Researcher: The target is dynein light chain roadblock, with this sequence: MADVEETLKRIQSQKGVQGIIIVNSEGIPIKSTMDNATTAQYAGLMHQLVMKARSSVRDIDPQNDLTFLRVRCKKNEIMIAPDKDYILVVIQQPSD

The starting antibody Fv, numbered sequentially along each chain, is: VH: QVQLLESGAELARPGASVKLSCKASGYDFEYYLFQWVRQRPGQGLEWIGAIVHVFFYQRYSQKFKGKATLTADTSSSTASMQLSSLASEDSAVYYCARQDDHTTYWGQGTSVTVSS VL: DIQMTQSPSSLSASLGGKVTITCKANQDIFDSLAWYQHKPGKGPRLLIYYATDPESGISSRFSGSGSGRDYSFSISNLEPEDAATYYCLQKNNTPRTFGGGTKLEIK

Folding the sequences together gives this model.
């Protein structure tokens, strides 16, 4: 958790970062820089999305595994990185 | 250091309720996942449920829906489990645990005895 | 619910020996599996998380392996203190589910 806190600080300080949420493999939010309602919404929906992506990658090639998922939207970009038993979700401004 | 202080042994009659507590030290009590597990005499470990207070997340094993109710009190840094409608099969040792990241800290267990 | 089938249910082994315990899940759990040691009168003790990673301060005599649905846990150079009941726990899906446990006796 100490290494995660240092990583959160570094990511949050980057230009364009709007928020950071850590979710476990079950979809439970563990840490967030955002309000509770936003955290719950993102955690639930992004967990469903990443698990489907992870399953799809494994179904295409059983020796493969998802390492990173990027969702670019009209108003923001959502970056999702699994790391063992948890999932890092970063909401940021779209990049060019 | 993380320390979990579980409440003392309980003796109850069938049909009663008991409330078990698990007091934690450390920062960010409301963000930690607390889980509860039991072991009946001669049986293996059974997962009961989990709570993350700040996100109003509570999940239960199907077997314990209606039996167990998980709550948390941020002001006292205490996670609690109420067991209702106690029966003899609820006699067990109950454990609380706090999960930070991949690491889990366990209490020493609370014995509940339901005398018929 | 994910069902975890743990084998064997009990096991006797000699000091200095090696034992291996297995857990099978009824669906892919993507390495979200922990191994616990449990002794009477004490809380469970986490040994291995994420299928293969040792918890801080855990002896290298304990190891985990496997992926997908099939996982194994081994103890080498058995010591008297290793007598305990061992459990796998999947944490991929709620509710979390334990394997049935393996009681290890040291002769």
């Amino acid at each position: 958790m100490a290494d995660v806190e240092e990583t959160l600080k570094r990511i949050q300080s980057q230009k364009g970062v709007q928020g950071i949420i850590i979710v476990n493999s079950e979809g439970i939010p563990i840490k967030s820089t955002m309000d509770n309602a936003t955290t719950a919404q993102y955690a639930g929906l992004m967990h469903q999305l990443v698990m489907k992506a992870r399953s799809s990658v494994r179904d295409i090639d059983p020796q493969n595994d998802l390492t990173f998922l990027r969702v670019r939207c009209k108003k923001n970009e959502i970056m999702i990185a699994p790391d063992k038993d948890y999932i890092l979700v970063v909401i940021q401004q779209p990049s060019d | 250091q993380v320390q979990l202080l579980e409440s003392g042994a309980e003796l109850a009659r069938p049909g009663a309720s008991v409330k078990l507590s698990c007091k934690a030290s450390g920062y960010d009590f409301e963000y930690y996942l607390f889980q509860w597990v039991r072991q009946r005499p001669g049986q293996g470990l059974e997962w009961i449920g989990a709570i993350v207070h700040v996100f109003f997340y509570q999940r239960y094993s199907q077997k314990f829906k209606g039996k167990a109710t998980l709550t948390a009190d941020t002001s006292s840094s205490t996670a609690s489990m109420q067991l209702s409608s106690l029966a003899s099969e609820d006699s067990a040792v109950y454990y609380c645990a706090r999960q930070d990241d991949h690491t889990t800290y366990w209490g020493q267990g609370t014995s509940v005895t339901v005398s018929s | 619910d994910i069902q975890m089938t743990q084998s064997p249910s009990s096991l006797s082994a000699s000091l200095g020996g090696k034992v291996t315990i297995t857990c099978k899940a009824n669906q892919d759990i993507f390495d979200s599996l922990a191994w616990y040691q449990h002794k009477p009168g004490k809380g469970p003790r986490l040994l291995i998380y994420y299928a293969t990673d040792p918890e801080s301060g855990i002896s290298s005599r304990f190891s985990g392996s496997g992926s997908g649905r099939d996982y194994s846990f081994s103890i080498s150079n058995l010591e008297p203190e290793d007598a305990a009941t061992y459990y796998c726990l999947q944490k991929n899906n709620t509710p979390r589910t334990f394997g049935g446990g393996t009681k290890l006796e040291i002769k």

How does it sit?

Modeller: Every structure and binding outcome here is computed, and none is measured. Heavy-chain L33, V52, F55 and Y57 cover the target's loop and strand from I28 to S32. Light-chain D28 and F30 meet a target helix at R54 and R58, while light-chain D53, K91 and R96 pair with the target's K84, D85 and E26, respectively.

Researcher: In the first round, would heavy-chain F55->M + light-chain D28->T + light-chain R96->N tighten or loosen the grip?

Modeller: Loosen it greatly, by prediction, with no reliable placement left. In the reference, F55 lies against the target's P29, I30, S32 and T39, while D28 and R96 form salt bridges to its R58 and E26. Neutral replacements cannot keep those bridges, but no single substitution can be blamed.

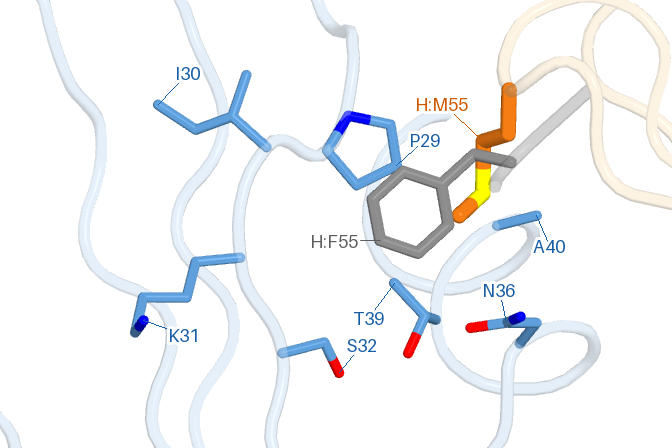
Heavy-chain F55->M near target P29, I30, S32 and T39, with the old side chain gray, the new one orange and target residues blue. These views use one predicted model apiece and draw its polar contacts as dashes; some don't hold up in repeat predictions, and the text doesn't count them.

Researcher: Rank light-chain R96->Y against the reference.

Modeller: The reference is predicted to bind far more strongly, and the variant has no dependable pose. This CDR-L3 arginine both rests against the target's E26 and pairs with its charge. Tyrosine offers bulk without positive charge, which probably explains the loss.

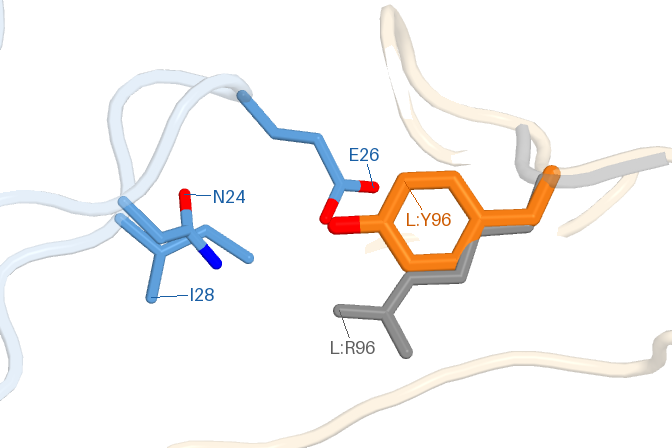
Light-chain R96->Y laid onto the earlier pose, near target N24, E26 and I28.

Researcher: Is light-chain N93->D a help, a hindrance or neither?

Modeller: Neither, in the model. Both side chains only graze the target's E26, perhaps too lightly for the added negative charge to matter. Nearby, light-chain T94 trades its hydrogen bond to E26 for simple contact. N93 stays.

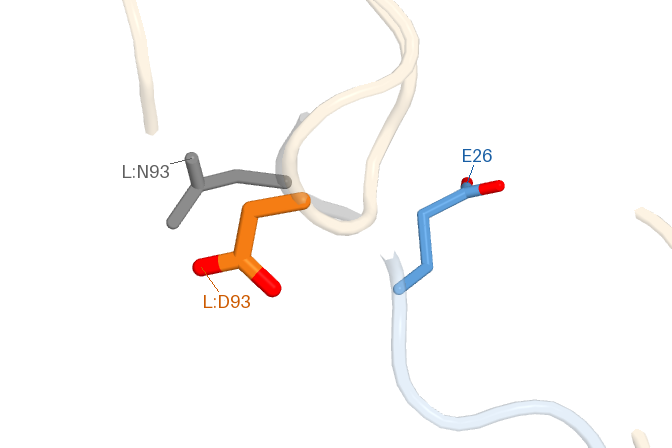
Light-chain N93->D beside target E26.

Researcher: Verdict on light-chain F30->V?

Modeller: Strongly detrimental, as computed, leaving the placement uncertain. The CDR-L1 phenylalanine lies against the target's R54 and R58. Arginines offer long stems and flat charged ends that suit an aromatic ring, and valine is probably too short to cover them.

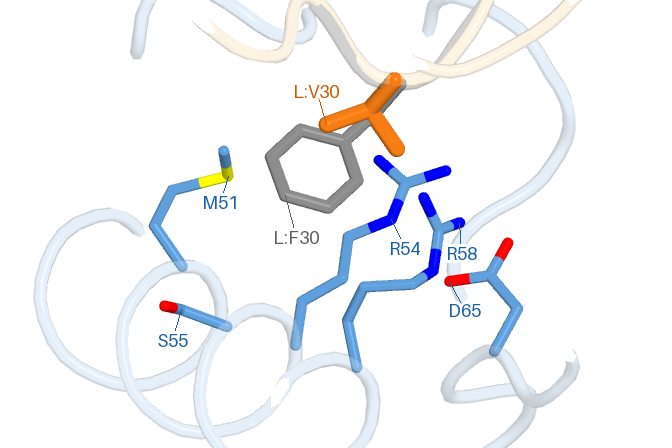
Light-chain F30->V laid onto the earlier pose, near target M51, R54 and R58.

Researcher: Does heavy-chain Y57->I enhance affinity?

Modeller: Yes, predicted affinity is enhanced. The CDR-H2 tyrosine touches the target's I28, whereas isoleucine reaches both I28 and P29, and heavy-chain F55 gains contact with target N36. A branched hydrocarbon seems to fit this nonpolar loop better. The variant becomes the reference.

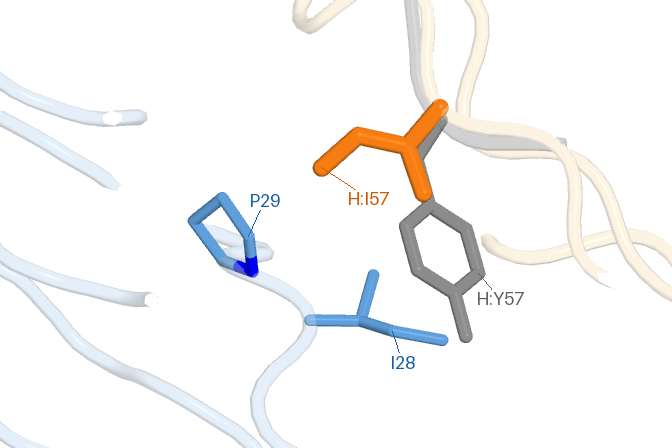
Heavy-chain Y57->I beside target I28 and P29.

Researcher: Would heavy-chain D28->G + V54->D + F55->L tighten or loosen the grip?

Modeller: Tighten it, the model says, so all three carry forward. Glycine removes a CDR-H1 negative charge close to the target's E5, plausibly easing repulsion. Position 54 keeps its backbone hydrogen bond to target N36. L55 touches target P29 and N36 but loses phenylalanine's contacts with I30, S32 and T39, while heavy-chain Y31 gains contact with target K31. The credit cannot be divided.

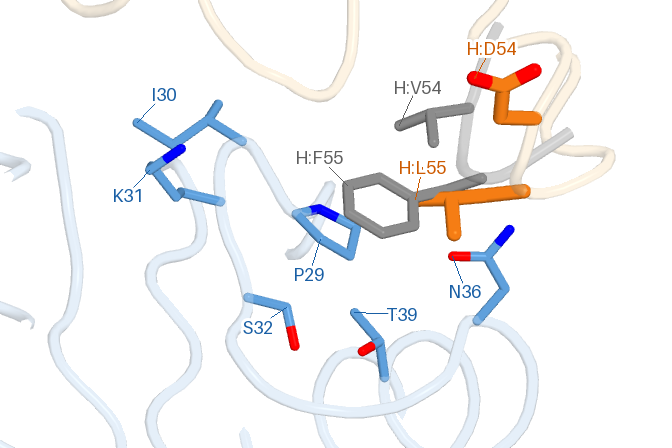
Heavy-chain F55->L and V54->D near target P29, I30, S32 and N36.

Researcher: How does heavy-chain F29->S + heavy-chain E30->D + light-chain N92->I rank against the reference?

Modeller: The reference is expected to bind much more strongly, and no trustworthy pose emerges for the variant. F29 has no consistent target contact, but E30 forms a salt bridge to target K31 that shorter aspartate might miss. N92 brushes the target's S25, E26 and M51, a partly polar spot that may not suit isoleucine.

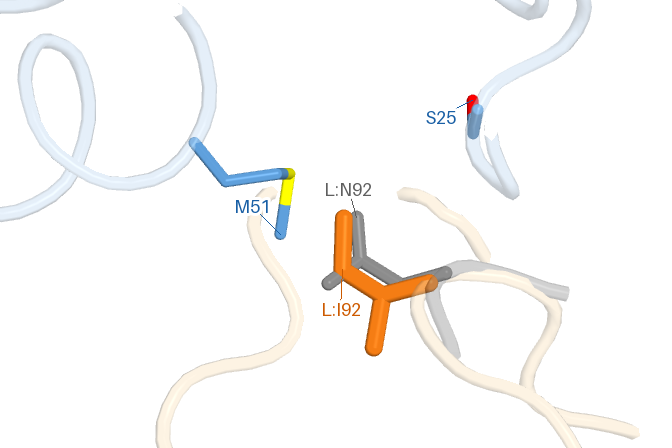
Light-chain N92->I laid onto the earlier pose, near target S25 and M51.

Researcher: Does heavy-chain D101->G + light-chain F30->D help or hinder?

Modeller: It is a large predicted hindrance. In CDR-H3, glycine exchanges contact with target M1 for a backbone hydrogen bond to target Y86. D30 forms salt bridges to the target's R54 and R58, but light-chain D28 loses its own bridge to R58, and light-chain S32 its hydrogen bond to target S25. Charge pairing may be a poor replacement for the ring, though the glycine could also contribute.

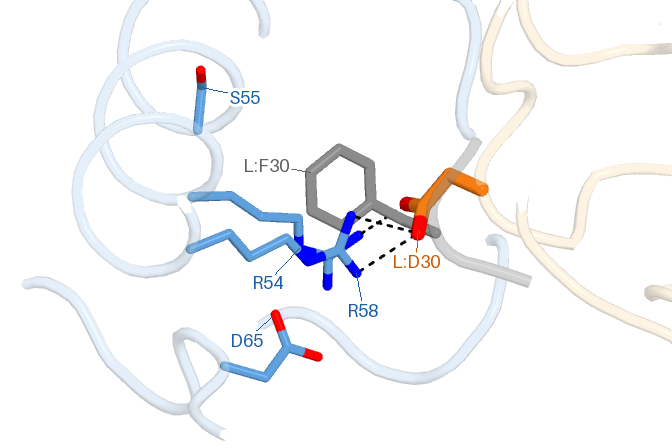
Light-chain F30->D near target R54 and R58.

Researcher: Verdict on heavy-chain F29->L + light-chain S32->E + light-chain R96->K?

Modeller: Heavily detrimental in the prediction, with no settled pose. F29 makes no lasting target contact. Glutamate replaces a small hydrogen-bond partner of target S25 and puts negative charge near target D85. Lysine keeps R96's charge but lacks arginine's broad, forked end for engaging target E26. Either light-chain substitution could be costly.

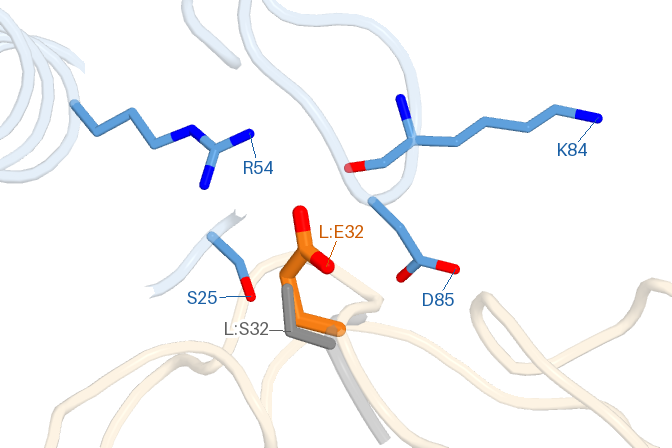
Light-chain S32->E near target S25, R54, K84 and D85.

Researcher: Does heavy-chain D101->G + light-chain F30->S enhance affinity?

Modeller: No, computed affinity is greatly diminished. G101 gives up target M1 and just skims target I30. S30 hydrogen-bonds to target R58 instead of covering both arginines, and light-chain S32 again loses target S25. The glycine clouds the reading, but valine, aspartate and serine at light-chain 30 all point to a need for the ring.

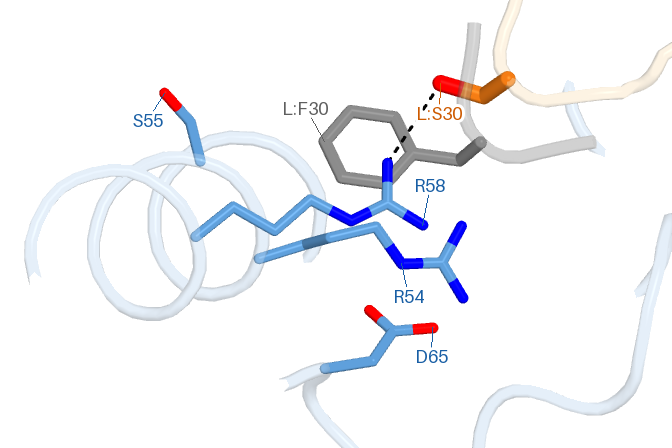
Light-chain F30->S near target R54 and R58.

Researcher: Would heavy-chain Y27->F + heavy-chain D101->N + light-chain D53->N tighten or loosen the grip?

Modeller: Loosen it, according to the model. Position 27 has no regular target contact either way, and position 101 moves from the target's M1 to its I30. In CDR-L2, the salt bridge to target K84 becomes a hydrogen bond. Losing that charge pair is a plausible, unisolated cause.

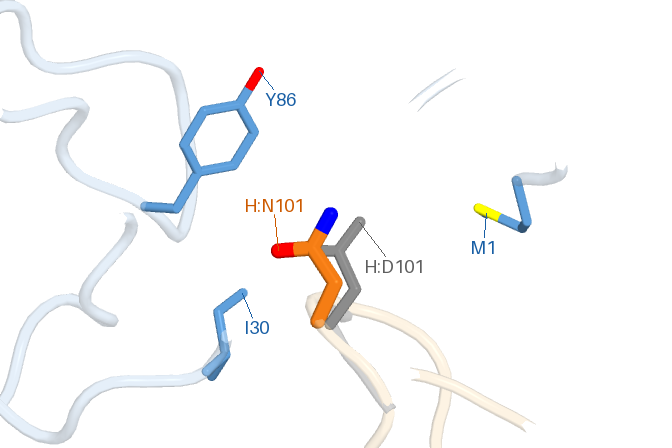
Heavy-chain D101->N near target M1, I30 and Y86.

Researcher: Which binds more strongly, light-chain T52->D or the reference?

Modeller: Neither; the predictions look equivalent. Neither side chain holds a contact with the target, and although light-chain Y50 gains a hydrogen bond to target R54, no clear benefit follows. T52 stays.

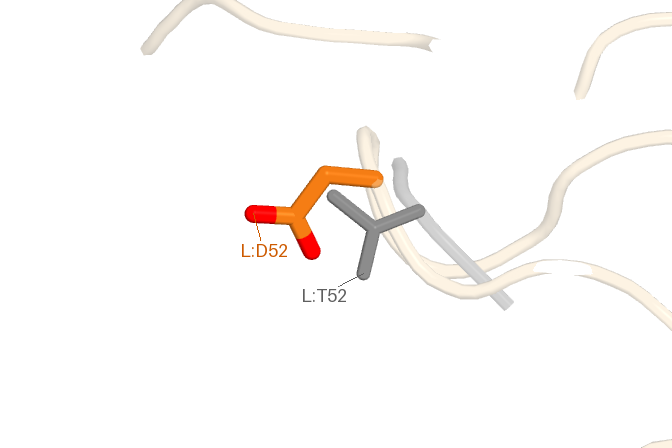
Light-chain T52->D, with no target residue close enough to draw.

Researcher: Is heavy-chain Y31->L + heavy-chain D54->A + light-chain Y50->G a help or a hindrance?

Modeller: A major hindrance, as modelled. Y31 spreads over the target's P29 to S32 and T39 and hydrogen-bonds to its N36, whereas leucine only grazes P29 and I30. Glycine largely gives up Y50's contact with target K84 and D85. A54 keeps the backbone bond to target N36, and light-chain T52 gains a hydrogen bond to target K84. Stripping both rings together probably costs too much contact.

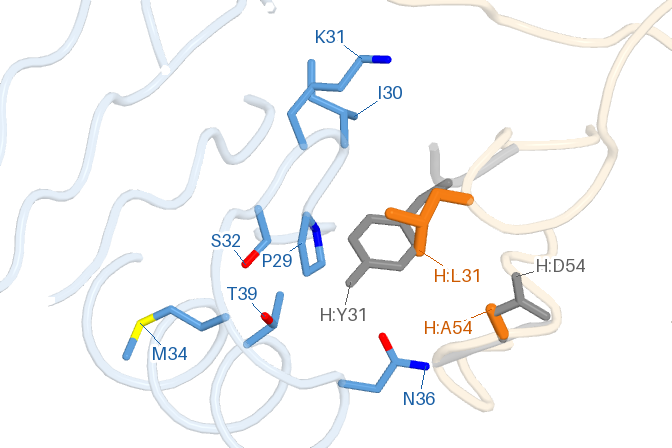
Heavy-chain Y31->L and D54->A near target P29, I30, K31 and N36.

Researcher: Verdict on heavy-chain Y31->W + heavy-chain L33->F + light-chain Y50->H?

Modeller: Detrimental, by prediction. The pose shifts, with W31 keeping the target's I30 and K31 and reaching its M1, V4 and I22, but losing the bond to N36. F33 adds target I30 to I28, and H50 touches target K84 and hydrogen-bonds to D85. Heavy-chain D54 gains a salt bridge to target K31, yet light-chain S32 and T94 lose their hydrogen bonds to target S25 and E26. The larger rings may gain contact at the expense of overall fit.

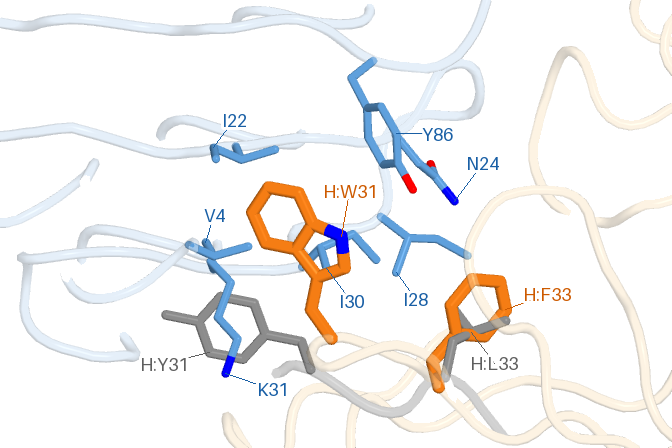
Heavy-chain Y31->W and L33->F near target V4, I22, I28 and I30, with the old binder laid onto the new pose.

Researcher: Does heavy-chain F29->S alone enhance affinity?

Modeller: No, predicted affinity is comparable, so F29 stays. Serine adds a hydrogen bond to target E5, which heavy-chain Y31 now also touches, while heavy-chain L33 loses target I28. This suggests the earlier setback involving F29->S depends on its companions, heavy-chain E30->D and light-chain N92->I.

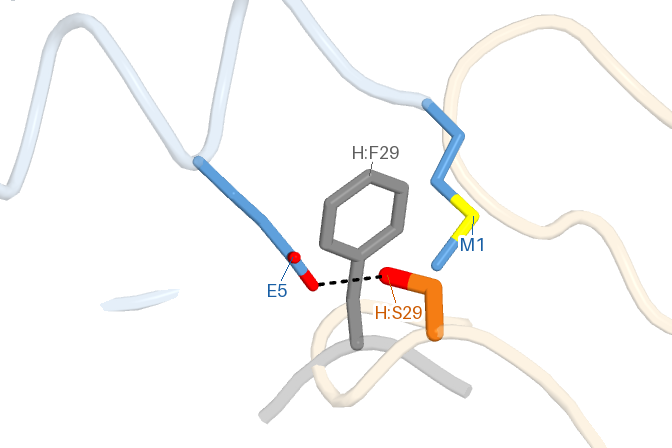
Heavy-chain F29->S near target M1 and E5, with the old binder laid onto the new pose.

Researcher: Would light-chain S32->T tighten or loosen the grip?

Modeller: Likely neither, going by the prediction. Threonine loses the hydrogen bond to target S25 and only brushes S25 and D85. That bond therefore seems dispensable, and a weak explanation for the earlier losses. The reference keeps serine.

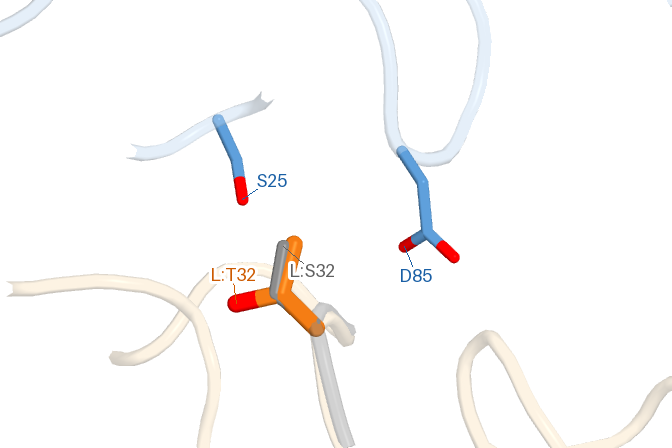
Light-chain S32->T beside target S25 and D85.

Researcher: Rank heavy-chain Y31->K + light-chain T94->L against the reference.

Modeller: The variant appears stronger in the model and becomes the reference. Lysine surrenders tyrosine's broad contact, only skimming the target's E5, I30 and K31. L94 exchanges a hydrogen bond to target E26 for close contact with E26 and I28, and heavy-chain L33 gains target I30. Light-chain S32 and Y50 lose target S25 and D85, respectively. Better nonpolar coverage may outweigh these losses, but neither substitution is isolated.

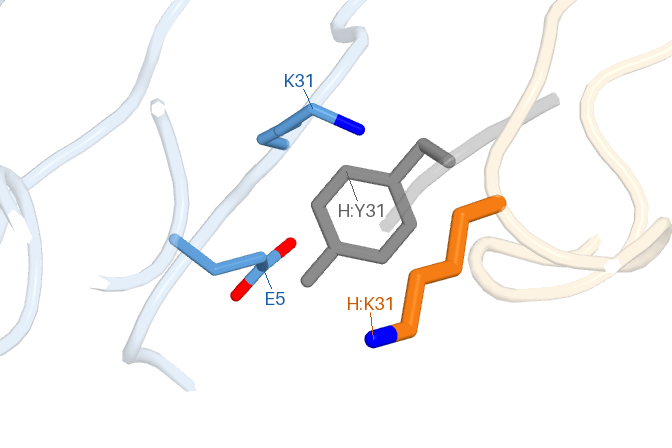
Heavy-chain Y31->K near target E5 and K31, with the old binder laid onto the new pose.

Researcher: Would heavy-chain K31->Y + heavy-chain L33->V + light-chain K91->R help or hinder?

Modeller: Hinder greatly, the prediction says. Tyrosine regains its broad contact and its bond to target N36, and R91 keeps lysine's backbone bond to target S25 and salt bridge to D85. However, V33 retains target I28 without I30, and the pose shifts. Heavy-chain L55 loses target I30, heavy-chain R59 loses I28, and heavy-chain Q99 loses its hydrogen bond to Y86, although heavy-chain D101 gains one. Thinner coverage of the isoleucines is a possible cause.

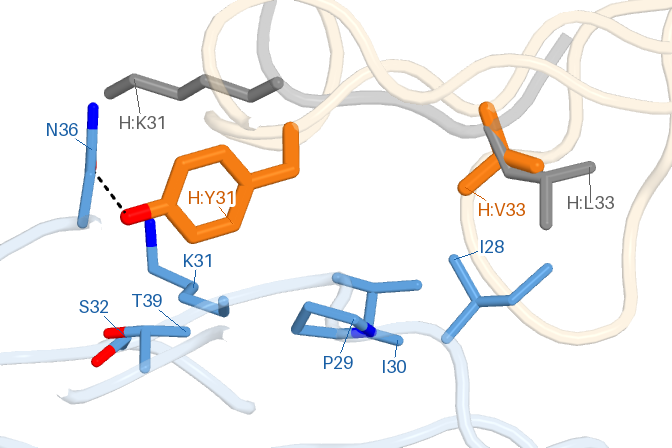
Heavy-chain K31->Y and L33->V near target I28, I30, K31 and N36, with the old binder laid onto the new pose.

Researcher: Which design is best overall?

Modeller: The one carrying heavy-chain D28->G + Y31->K + V54->D + F55->L + Y57->I and light-chain T94->L. It has a confidently modelled interface and is predicted to bind far better than the start.

Its sequence is: VH: QVQLLESGAELARPGASVKLSCKASGYGFEKYLFQWVRQRPGQGLEWIGAIVHDLFIQRYSQKFKGKATLTADTSSSTASMQLSSLASEDSAVYYCARQDDHTTYWGQGTSVTVSS VL: DIQMTQSPSSLSASLGGKVTITCKANQDIFDSLAWYQHKPGKGPRLLIYYATDPESGISSRFSGSGSGRDYSFSISNLEPEDAATYYCLQKNNLPRTFGGGTKLEIK

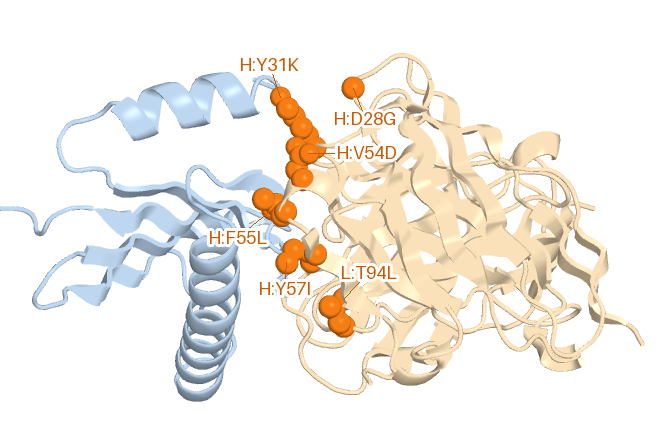
The whole final complex, with the target pale blue, the binder pale orange and side chains that differ from the start as orange spheres.

Researcher: What does this target want from a binder?

Modeller: The predictions favor aliphatic side chains over the target's I28, P29 and I30, supplied by heavy-chain L33, L55 and I57 and light-chain L94. They favor an aromatic ring at light-chain 30 against the target's M51, R54 and R58, and arginine at light-chain 96 against its E26. Of these, heavy-chain I57 and light-chain F30 and R96 have support from single substitutions.

Around that core, the best design pairs light-chain D28, D53 and K91 with the target's R58, K84 and D85. Light-chain Y50 rests against target K84, heavy-chain F56 meets target N36, and heavy-chain Q99 and the backbone of heavy-chain D101 hydrogen-bond to target Y86.

The predictions argue against shrinking light-chain F30 or replacing light-chain R96. More tentatively, they disfavor neutralizing the charge pairs, placing an acid at heavy-chain 28 near target E5, or enlarging heavy-chain 31 and 33 together. Extra hydrogen bonds at the rim bring little predicted gain.